A surface that mixes exposed hydrocarbon with charged side chains poses a chemical problem: a binder must cover the nonpolar groups without stripping water from charges it cannot compensate. The target here, a bacterial plasmid stabilization system protein, presents such a surface across its helices and an adjoining strand. The binder is a nanobody, whose three variable loops are CDR1, CDR2 and CDR3. All structures and outcomes described here are computed predictions, not experimental measurements.

Target sequence: MVRIEIAPEVVEDFERILDHLATYQVEHPERRIDEIIAALDVLESNPLIGRPAANGKRELVIGRRAQGYLALYRYVAEIDTVIVLAVRSQREAGYLLPDVRYVAK

Starting nanobody sequence: EVQLLESGGGLVQPGGSLRLSCAASGFIFGLWAMSWVRQAPGKGPEWVSGISSLTSTTYYADSVQGRFTISRDNSKNTLYLQMNSLRAEDTAVYYCARIPPDSGGQGLGSLDFDSRGQGTLVTVSS

Backbone model:
């Protein structure tokens, strides 16, 4: 069974998403966050389900297109572990260079 | 502000059962590995059990393996510890703890937590 870990920067990504939902007065923004987190569980059984991205990473699409989210992750087969590297709204992903701002430390 | 509030402790006879709860607030609960740590009177802290943030993978100290069950309900921001077949040596104050996400070992054997609650007392006595 695949383990799923998050990079520390992902906490900031979720906080940014939560702040955005609160700013636009979305009802129950914490539930939206919990739904995104729950959707990541698919990677436990399907670590390669995300579409390939640059530098050996993969991208999981979560939810519907206009109100969806993206999770950037890497599957490390040697330790059977998915490492979630970034999460963003698809509206954020509309920028041409979205993942440059989330370089791993 | 991070808050963790343990409950469910009490007095129980050997062989009995208790279920501890930990209500969490002030952070996005589902992102964090969580653990139970206990401290018996006059002793140092001892890691009891841990649960990972996403896959809910569970880990146990040898002293409780097969008797205790950790679980979480992210929709309620609550961590649980079901304690069965209790023994006198399980007597301690039990703390709920939040584990930093930057380690590879989620909830494993670590006293390296960044927050904990006030604790709930479990007394196992005849």
């Amino acid at each position: 069974m695949v383990r799923i870990e998050i990079a520390p920067e992902v906490v900031e990504d979720f906080e940014r998403i939560l702040d955005h939902l609160a700013t636009y007065q979305v009802e129950h923004p914490e539930r939206r966050i919990d739904e995104i987190i729950a959707a990541l569980d698919v990677l436990e059984s399907n670590p390669l389900i995300g579409r390939p991205a640059a530098n050996g990473k993969r991208e999981l699409v979560i939810g519907r297109r206009a109100q969806g989210y993206l999770a950037l992750y890497r599957y490390v087969a040697e330790i059977d572990t998915v490492i979630v590297l970034a999460v963003r709204s698809q509206r954020e992903a509309g920028y041409l260079l979205p993942d440059v701002r989330y370089v791993a430390k | 502000e991070v808050q963790l509030l343990e409950s469910g402790g009490g007095l129980v006879q050997p062989g009995g059962s208790l279920r501890l709860s930990c209500a969490a607030s002030g952070f996005i609960f589902g992102l964090w590995a969580m653990s139970w740590v206990r401290q018996a009177p006059g002793k140092g802290p001892e890691w009891v059990s841990g649960i990972s943030s996403l896959t809910s993978t569970t880990y146990y100290a040898d002293s409780v393996q097969g008797r205790f069950t950790i679980s979480r309900d992210n929709s309620k921001n609550t961590l649980y510890l079901q304690m069965n077949s209790l023994r006198a040596e399980d007597t301690a104050v039990y703390y709920c703890a939040r584990i930093p996400p930057d380690s590879g070992g989620q909830g494993l054997g670590s006293l390296d937590f960044d927050s904990r609650g006030q604790g709930t007392l479990v007394t196992v006595s005849s």

Residues are numbered sequentially along each chain, not by an antibody scheme. Each mutant is made from and compared with the parent sequence, meaning the best design up to that point.

In the starting model, Ile28, Leu31 and Trp32 of CDR1 lie against the target's helices. Leu54 and Thr55 of CDR2 span strand and helix, while Pro101, Asp102 and Gln106 of CDR3 meet target Pro8 and Glu5.

## Mutant 1: position 31

Leu31→Met in CDR1 is strongly disfavored by the calculation. The leucine rests against target Ile6, Phe14 and Ile37, whereas the mutant cannot be placed reliably on the target. Methionine is also nonpolar, so shape probably matters here as well as hydrophobicity.

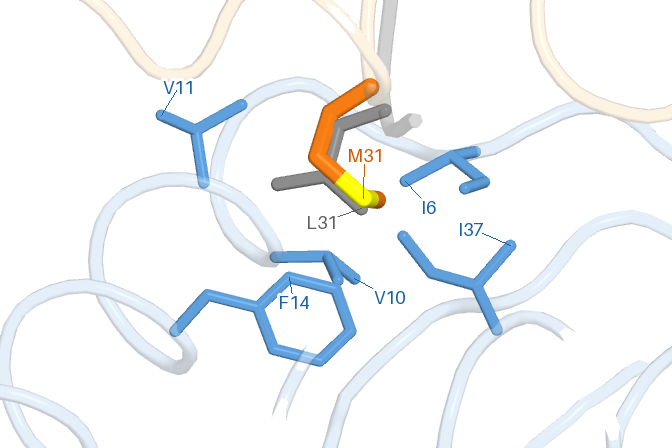
Leu31→Met, with the old side chain gray, the new one orange, and target residues including Ile6, Phe14 and Ile37 blue. In every panel, a dashed line is a polar contact in that particular model; the description keeps to bonds found in a majority of the models.

## Mutant 2: positions 28 and 30

Ile28→Arg with Gly30→Ala, both in CDR1, is far inferior by the score. Ile28 covers target Phe14, Glu15, Leu18 and Ile33, while Gly30 only grazes target Ile37. No dependable complex is predicted. A charge on this largely nonpolar patch is a plausible cause, although the alanine may contribute.

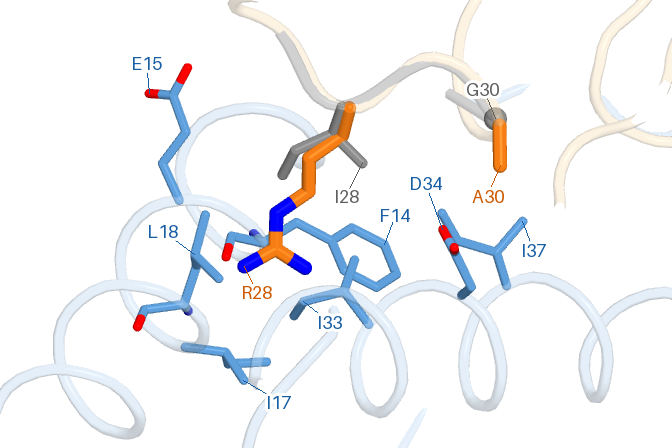
Ile28→Arg and Gly30→Ala, overlaid on the parent pose, near target Phe14, Leu18 and Ile37.

## Mutant 3: positions 30, 31 and 55

When Gly30→Leu, Leu31→Val and Thr55→Asn are made together, the calculation strongly disfavors the result. These changes add bulk beside target Ile37, shorten the side chain facing target Phe14, and put an amide by target Ile4. The resulting binding mode is uncertain, and their effects cannot be separated.

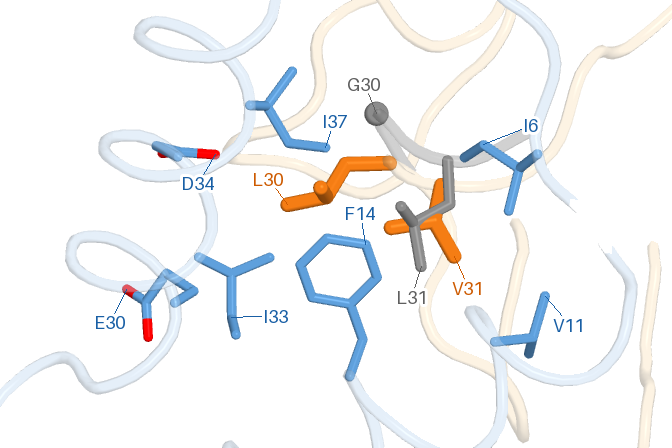
Leu31→Val and Gly30→Leu near target Ile6, Phe14, Ile33 and Ile37.

## Mutant 4: positions 55 and 102

Thr55→Ile in CDR2 with Asp102→Pro in CDR3 is superior by the score, and both enter the parent sequence. Position 55 still meets target Ile4 and Glu44, and position 102 still meets target Pro8, but the backbones of binder Ser103 and Gly104 gain hydrogen bonds to target Glu5. Isoleucine may suit its nonpolar neighbor better, and proline may restrain the loop, though neither change is tested alone.

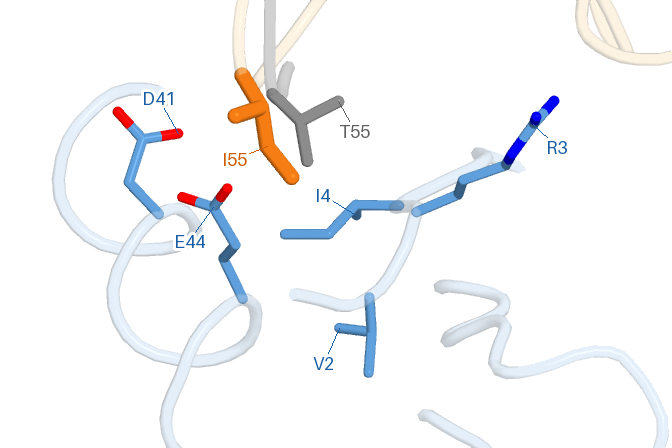
Thr55→Ile near target Ile4, Asp41 and Glu44.

## Mutant 5: positions 28, 59 and 102

Combining Ile28→Ala, Tyr59→Ser and Pro102→Leu is heavily disfavored. In the parent sequence, Ile28 covers the helical patch, Tyr59 of CDR2 hydrogen-bonds to target Arg3, and Pro102 lies against target Pro8. The mutant has no well-defined placement, perhaps because two contacting side chains are shortened at once.

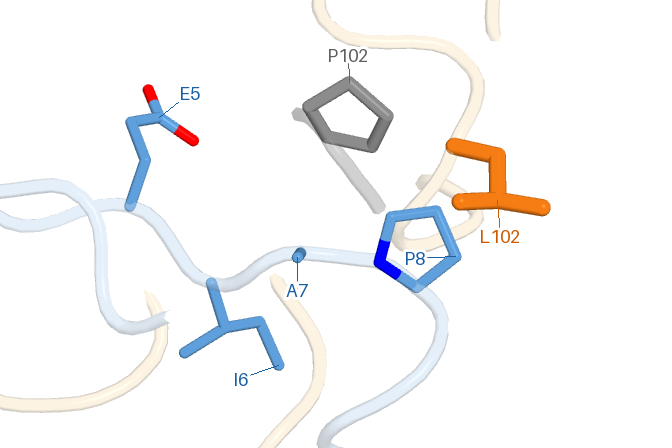
Pro102→Leu, overlaid on the parent pose, near target Glu5 and Pro8.

## Mutant 6: positions 55 and 104

By the score, Ile55→Lys with Gly104→Phe is inferior. Lysine gives up target Ile4 and Glu44 and finds no lasting partner. In CDR3, phenylalanine leans on target Arg3 and Glu5 where glycine made a backbone hydrogen bond, and binder Trp32 loses its packing against target Val11. The aromatic contacts apparently do not repay these losses.

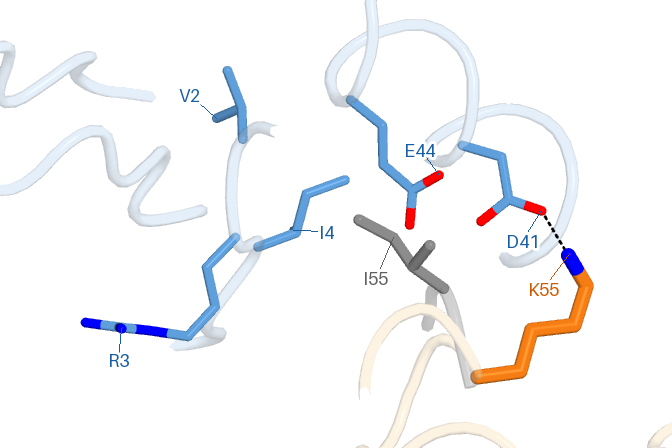
Ile55→Lys near target Ile4, Asp41 and Glu44.

## Mutant 7: position 31

Leu31→Phe is far inferior to the parent sequence. Leucine's fit among target Ile6, Phe14 and Ile37 gives way to an unreliable model. Taken with the methionine result, this suggests a recess that prefers leucine's compact fork to either a long chain or a ring.

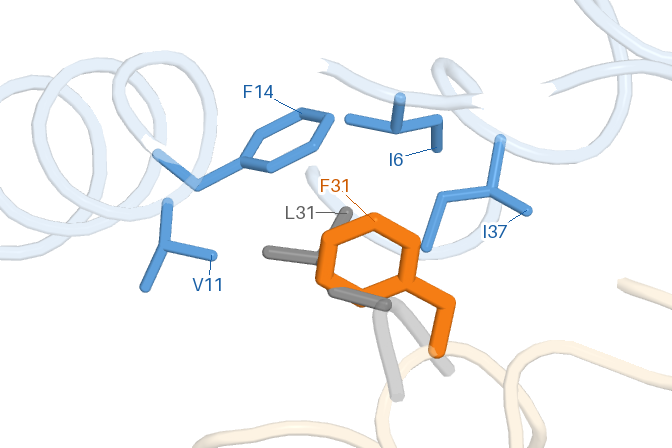
Leu31→Phe among target Ile6, Val11, Phe14 and Ile37.

## Mutant 8: positions 55, 101 and 104

The mutant carrying Ile55→Leu, Pro101→Tyr and Gly104→Phe is strongly disfavored. The replaced residues respectively engage target Ile4 and Glu44, Ile6 and Pro8, and Glu5. Two new rings may distort CDR3, but there is no trustworthy structure against which to check this.

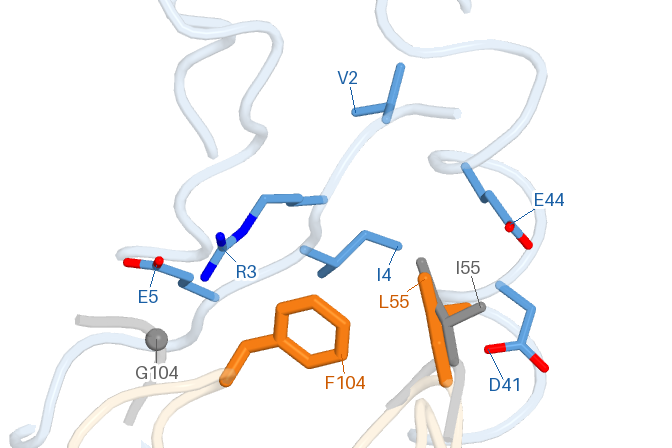
Ile55→Leu and Gly104→Phe near target Arg3, Ile4, Glu5 and Glu44.

## Mutant 9: positions 28, 54 and 101

Ile28→Met, Leu54→Ile and Pro101→Leu together are inferior by a wide margin. They alter a contact in each loop, facing target Phe14, Ile4 and Pro8 respectively, and the nanobody's position becomes uncertain. Keeping all three side chains nonpolar is evidently insufficient.

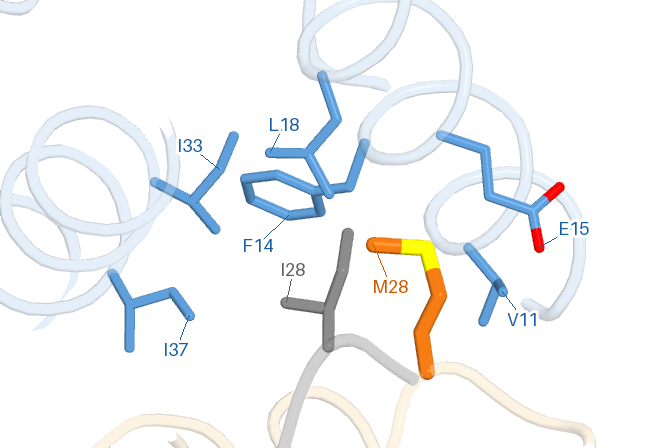
Ile28→Met near target Phe14, Glu15, Leu18 and Ile33.

## Mutant 10: position 54

Leu54→Ile alone is favored by the calculation and is carried forward. In the parent sequence this CDR2 leucine reaches only target Ile4, whereas isoleucine also meets target Ile6 and Leu40. Branching at the β-carbon, next to the backbone, seems to fit the junction of strand and helix. The previous result therefore probably reflects the other two changes or the combination.

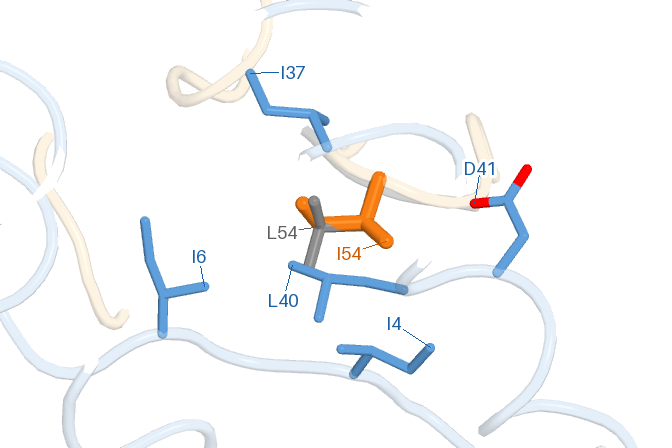
Leu54→Ile near target Ile4, Ile6 and Leu40.

## Mutant 11: positions 32, 54 and 102

Trp32→Phe, Ile54→Val and Pro102→Asp together are superior by the score and define the new parent sequence. In CDR1, phenylalanine settles against target Val11, which tryptophan only brushed. Valine keeps target Ile4 and Leu40, but both it and binder Pro101 lose target Ile6, and the restored aspartate hardly reaches target Pro8. With most of these contacts reduced, the structure explains the gain only in part.

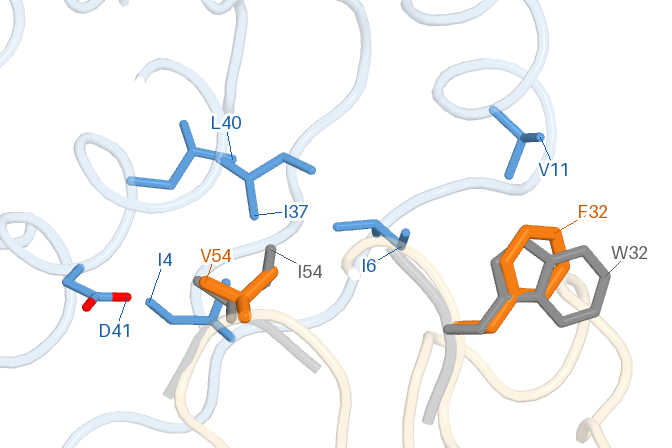
Ile54→Val and Trp32→Phe near target Ile4, Val11 and Leu40.

## Mutant 12: position 101

Pro101→Gln in CDR3 gives a mutant that the calculation strongly disfavors. Glutamine retains target Pro8 and adds target Val11, so lost contact is not the explanation. The cost may lie in releasing proline's backbone restraint or in holding an amide against hydrocarbon.

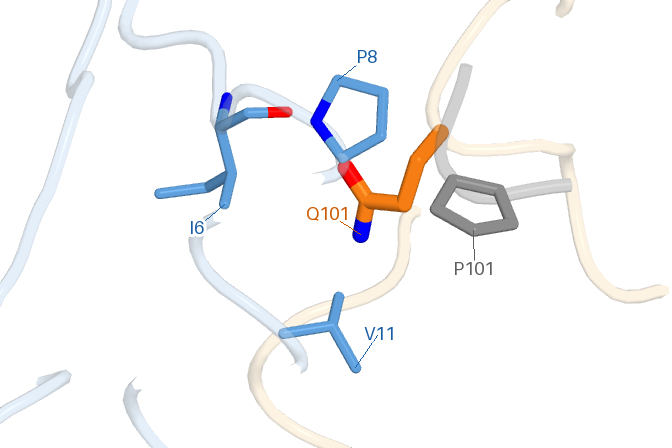
Pro101→Gln near target Ile6, Pro8 and Val11.

## Mutant 13: position 55

Ile55→Arg is far inferior by the score. Isoleucine here contacts target Ile4, Asp41 and Glu44; arginine forms salt bridges with both acids but leaves Ile4. As with lysine, the nonpolar contact disappears, and salt bridges, which must compete with water, appear to be a poor substitute.

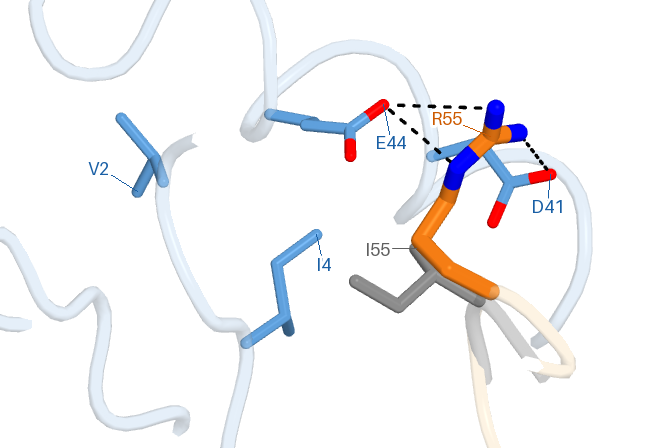
Ile55→Arg near target Ile4, Asp41 and Glu44.

## Mutant 14: position 106

Gln106→Trp in CDR3 is disfavored. Glutamine lies along target Arg3 and hydrogen-bonds to the backbone of target Ile4, while tryptophan makes no persistent contact. Binder Val54 and Asp102 gain packing against target Asp41 and Pro8 respectively, which seemingly does not offset the missing amide.

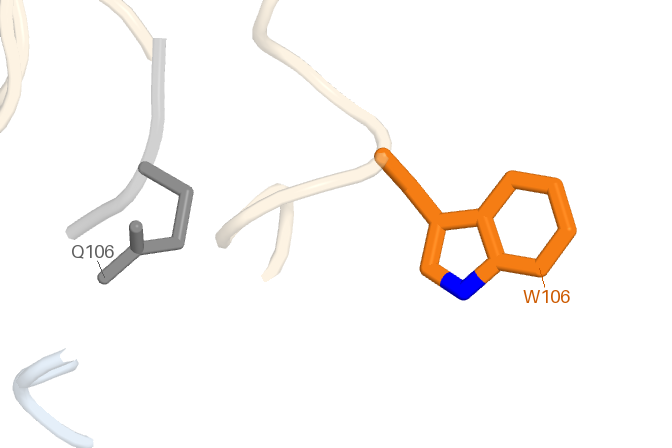
Gln106→Trp, with the old binder overlaid on the new pose and no target residue close enough to draw.

## Mutant 15: position 28

The change Ile28→Val gives an inferior mutant. Isoleucine's close fit to target Phe14, Glu15, Leu18 and Ile33 dwindles to glancing contact with Glu15, Ile33 and Ile37. Valine keeps the β-branch but is one carbon smaller, so reach probably matters.

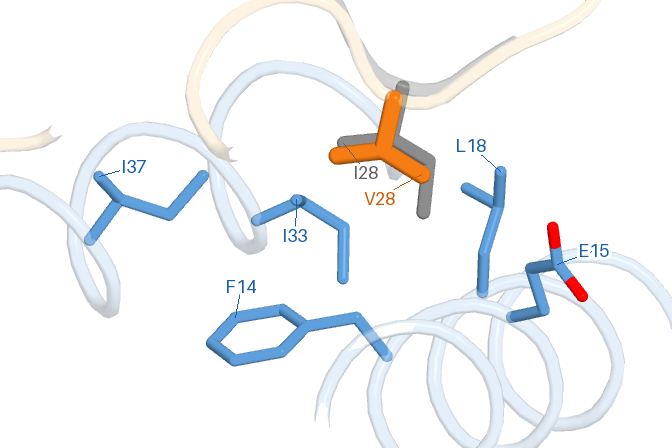
Ile28→Val near target Phe14, Glu15, Leu18 and Ile33.

## Mutant 16: positions 54 and 104

Pairing Val54→Leu with Gly104→Lys is heavily disfavored by the calculation. Leucine trades target Leu40 for Ile6. Lysine has no stable partner, and glycine's main-chain hydrogen bond to the backbone of target Ile6 is lost, although binder Pro101 gains target Val11. Either change could be responsible.

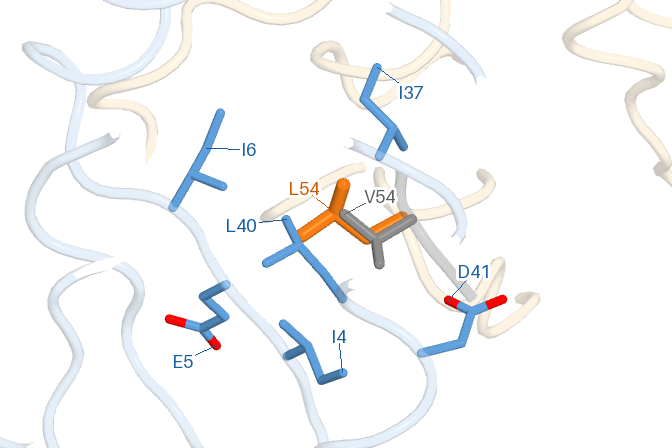
Val54→Leu near target Ile4, Ile6 and Leu40.

## Mutant 17: positions 31, 102 and 104

With Leu31→Gln, Asp102→Thr and Gly104→Pro, the nanobody is far inferior by the score. No credible complex emerges. Glutamine would bring polarity among target Ile6, Val11, Phe14 and Ile37, and proline, rigid and lacking an amide hydrogen, could disrupt pairing with the target strand. Asp102 has little contact to lose.

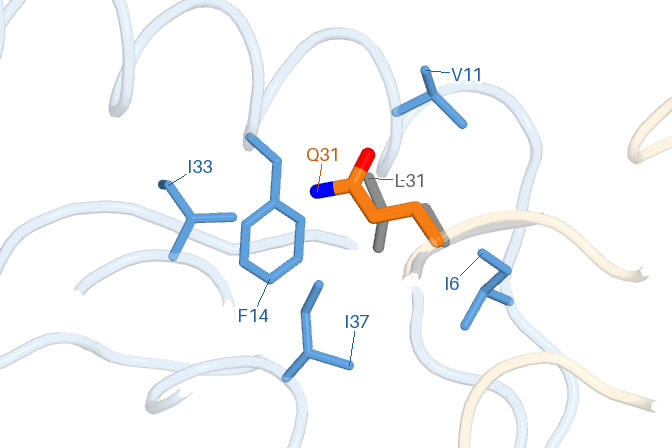
Leu31→Gln, overlaid on the parent pose, among target Ile6, Val11, Phe14 and Ile37.

## Mutant 18: positions 28, 32 and 102

Ile28→Leu, Phe32→Asn and Asp102→Leu are jointly disfavored by a large margin. They reshape the side chain over target Phe14, remove the ring from target Val11, and add hydrocarbon near target Pro8. Disturbed CDR1 packing is a reasonable inference, but the predicted arrangement is too uncertain to confirm it.

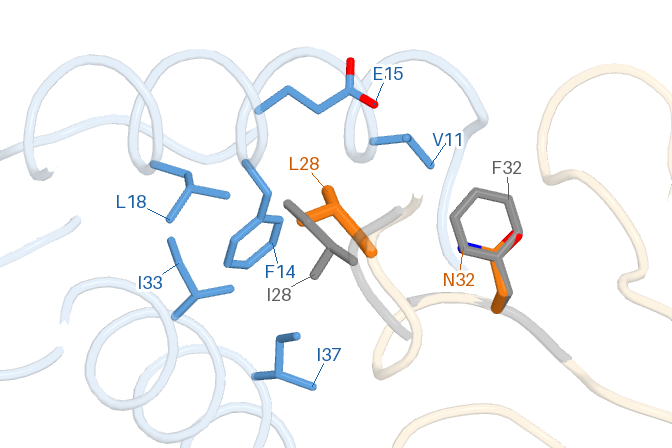
Ile28→Leu and Phe32→Asn, overlaid on the parent pose, near target Val11, Phe14 and Leu18.

## Mutant 19: position 101

Pro101→Asp is greatly inferior by the score. Proline rests on target Pro8, whereas the aspartate mutant cannot be positioned with confidence. Like the glutamine result, this points to a need for a rigid or nonpolar residue here.

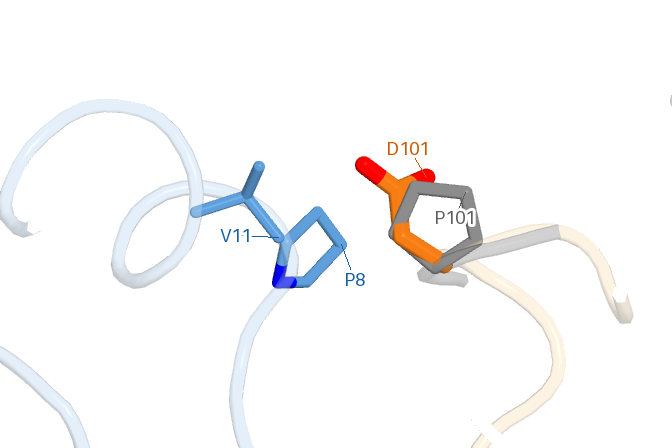
Pro101→Asp, overlaid on the parent pose, near target Pro8 and Val11.

## The resulting interface

The best design overall is mutant 11, which is far superior to the start by the score and has a confidently predicted interface. Its net changes are Trp32→Phe, Leu54→Val and Thr55→Ile, position 102 having returned to aspartate.

Final nanobody sequence: EVQLLESGGGLVQPGGSLRLSCAASGFIFGLFAMSWVRQAPGKGPEWVSGISSVISTTYYADSVQGRFTISRDNSKNTLYLQMNSLRAEDTAVYYCARIPPDSGGQGLGSLDFDSRGQGTLVTVSS

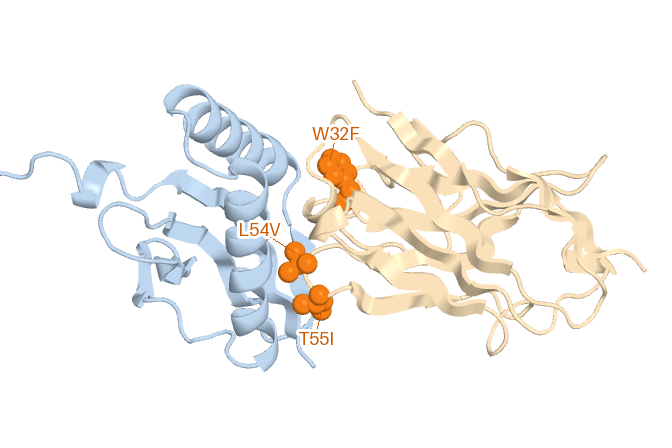
The whole final complex, with the target pale blue, the binder pale orange, and side chains that differ from the start as orange spheres.

The predictions favor closely fitted nonpolar side chains over the target's helices. In CDR1, these are isoleucine at 28 on the patch around target Phe14 and Leu18, and leucine at 31 among target Ile6, Val11, Phe14 and Ile37. Phenylalanine at 32 covers target Val11, although its contribution is not isolated. In CDR2, they favor β-branched hydrocarbon: valine or isoleucine at 54 against target Ile4 and Leu40, and isoleucine at 55 to hold target Ile4 despite the neighboring acids.

In CDR3, the favored arrangement has proline at 101 against target Pro8, with glycine at 104 and glutamine at 106 hydrogen-bonding to the backbone of the target strand. Position 102 appears less demanding, since both proline and aspartate occur in favored mutants. The predictions argue against positive charge at 55, polar residues at 101, bulky replacements at 104 and 106, and even conservative changes of size or shape at 28 and 31.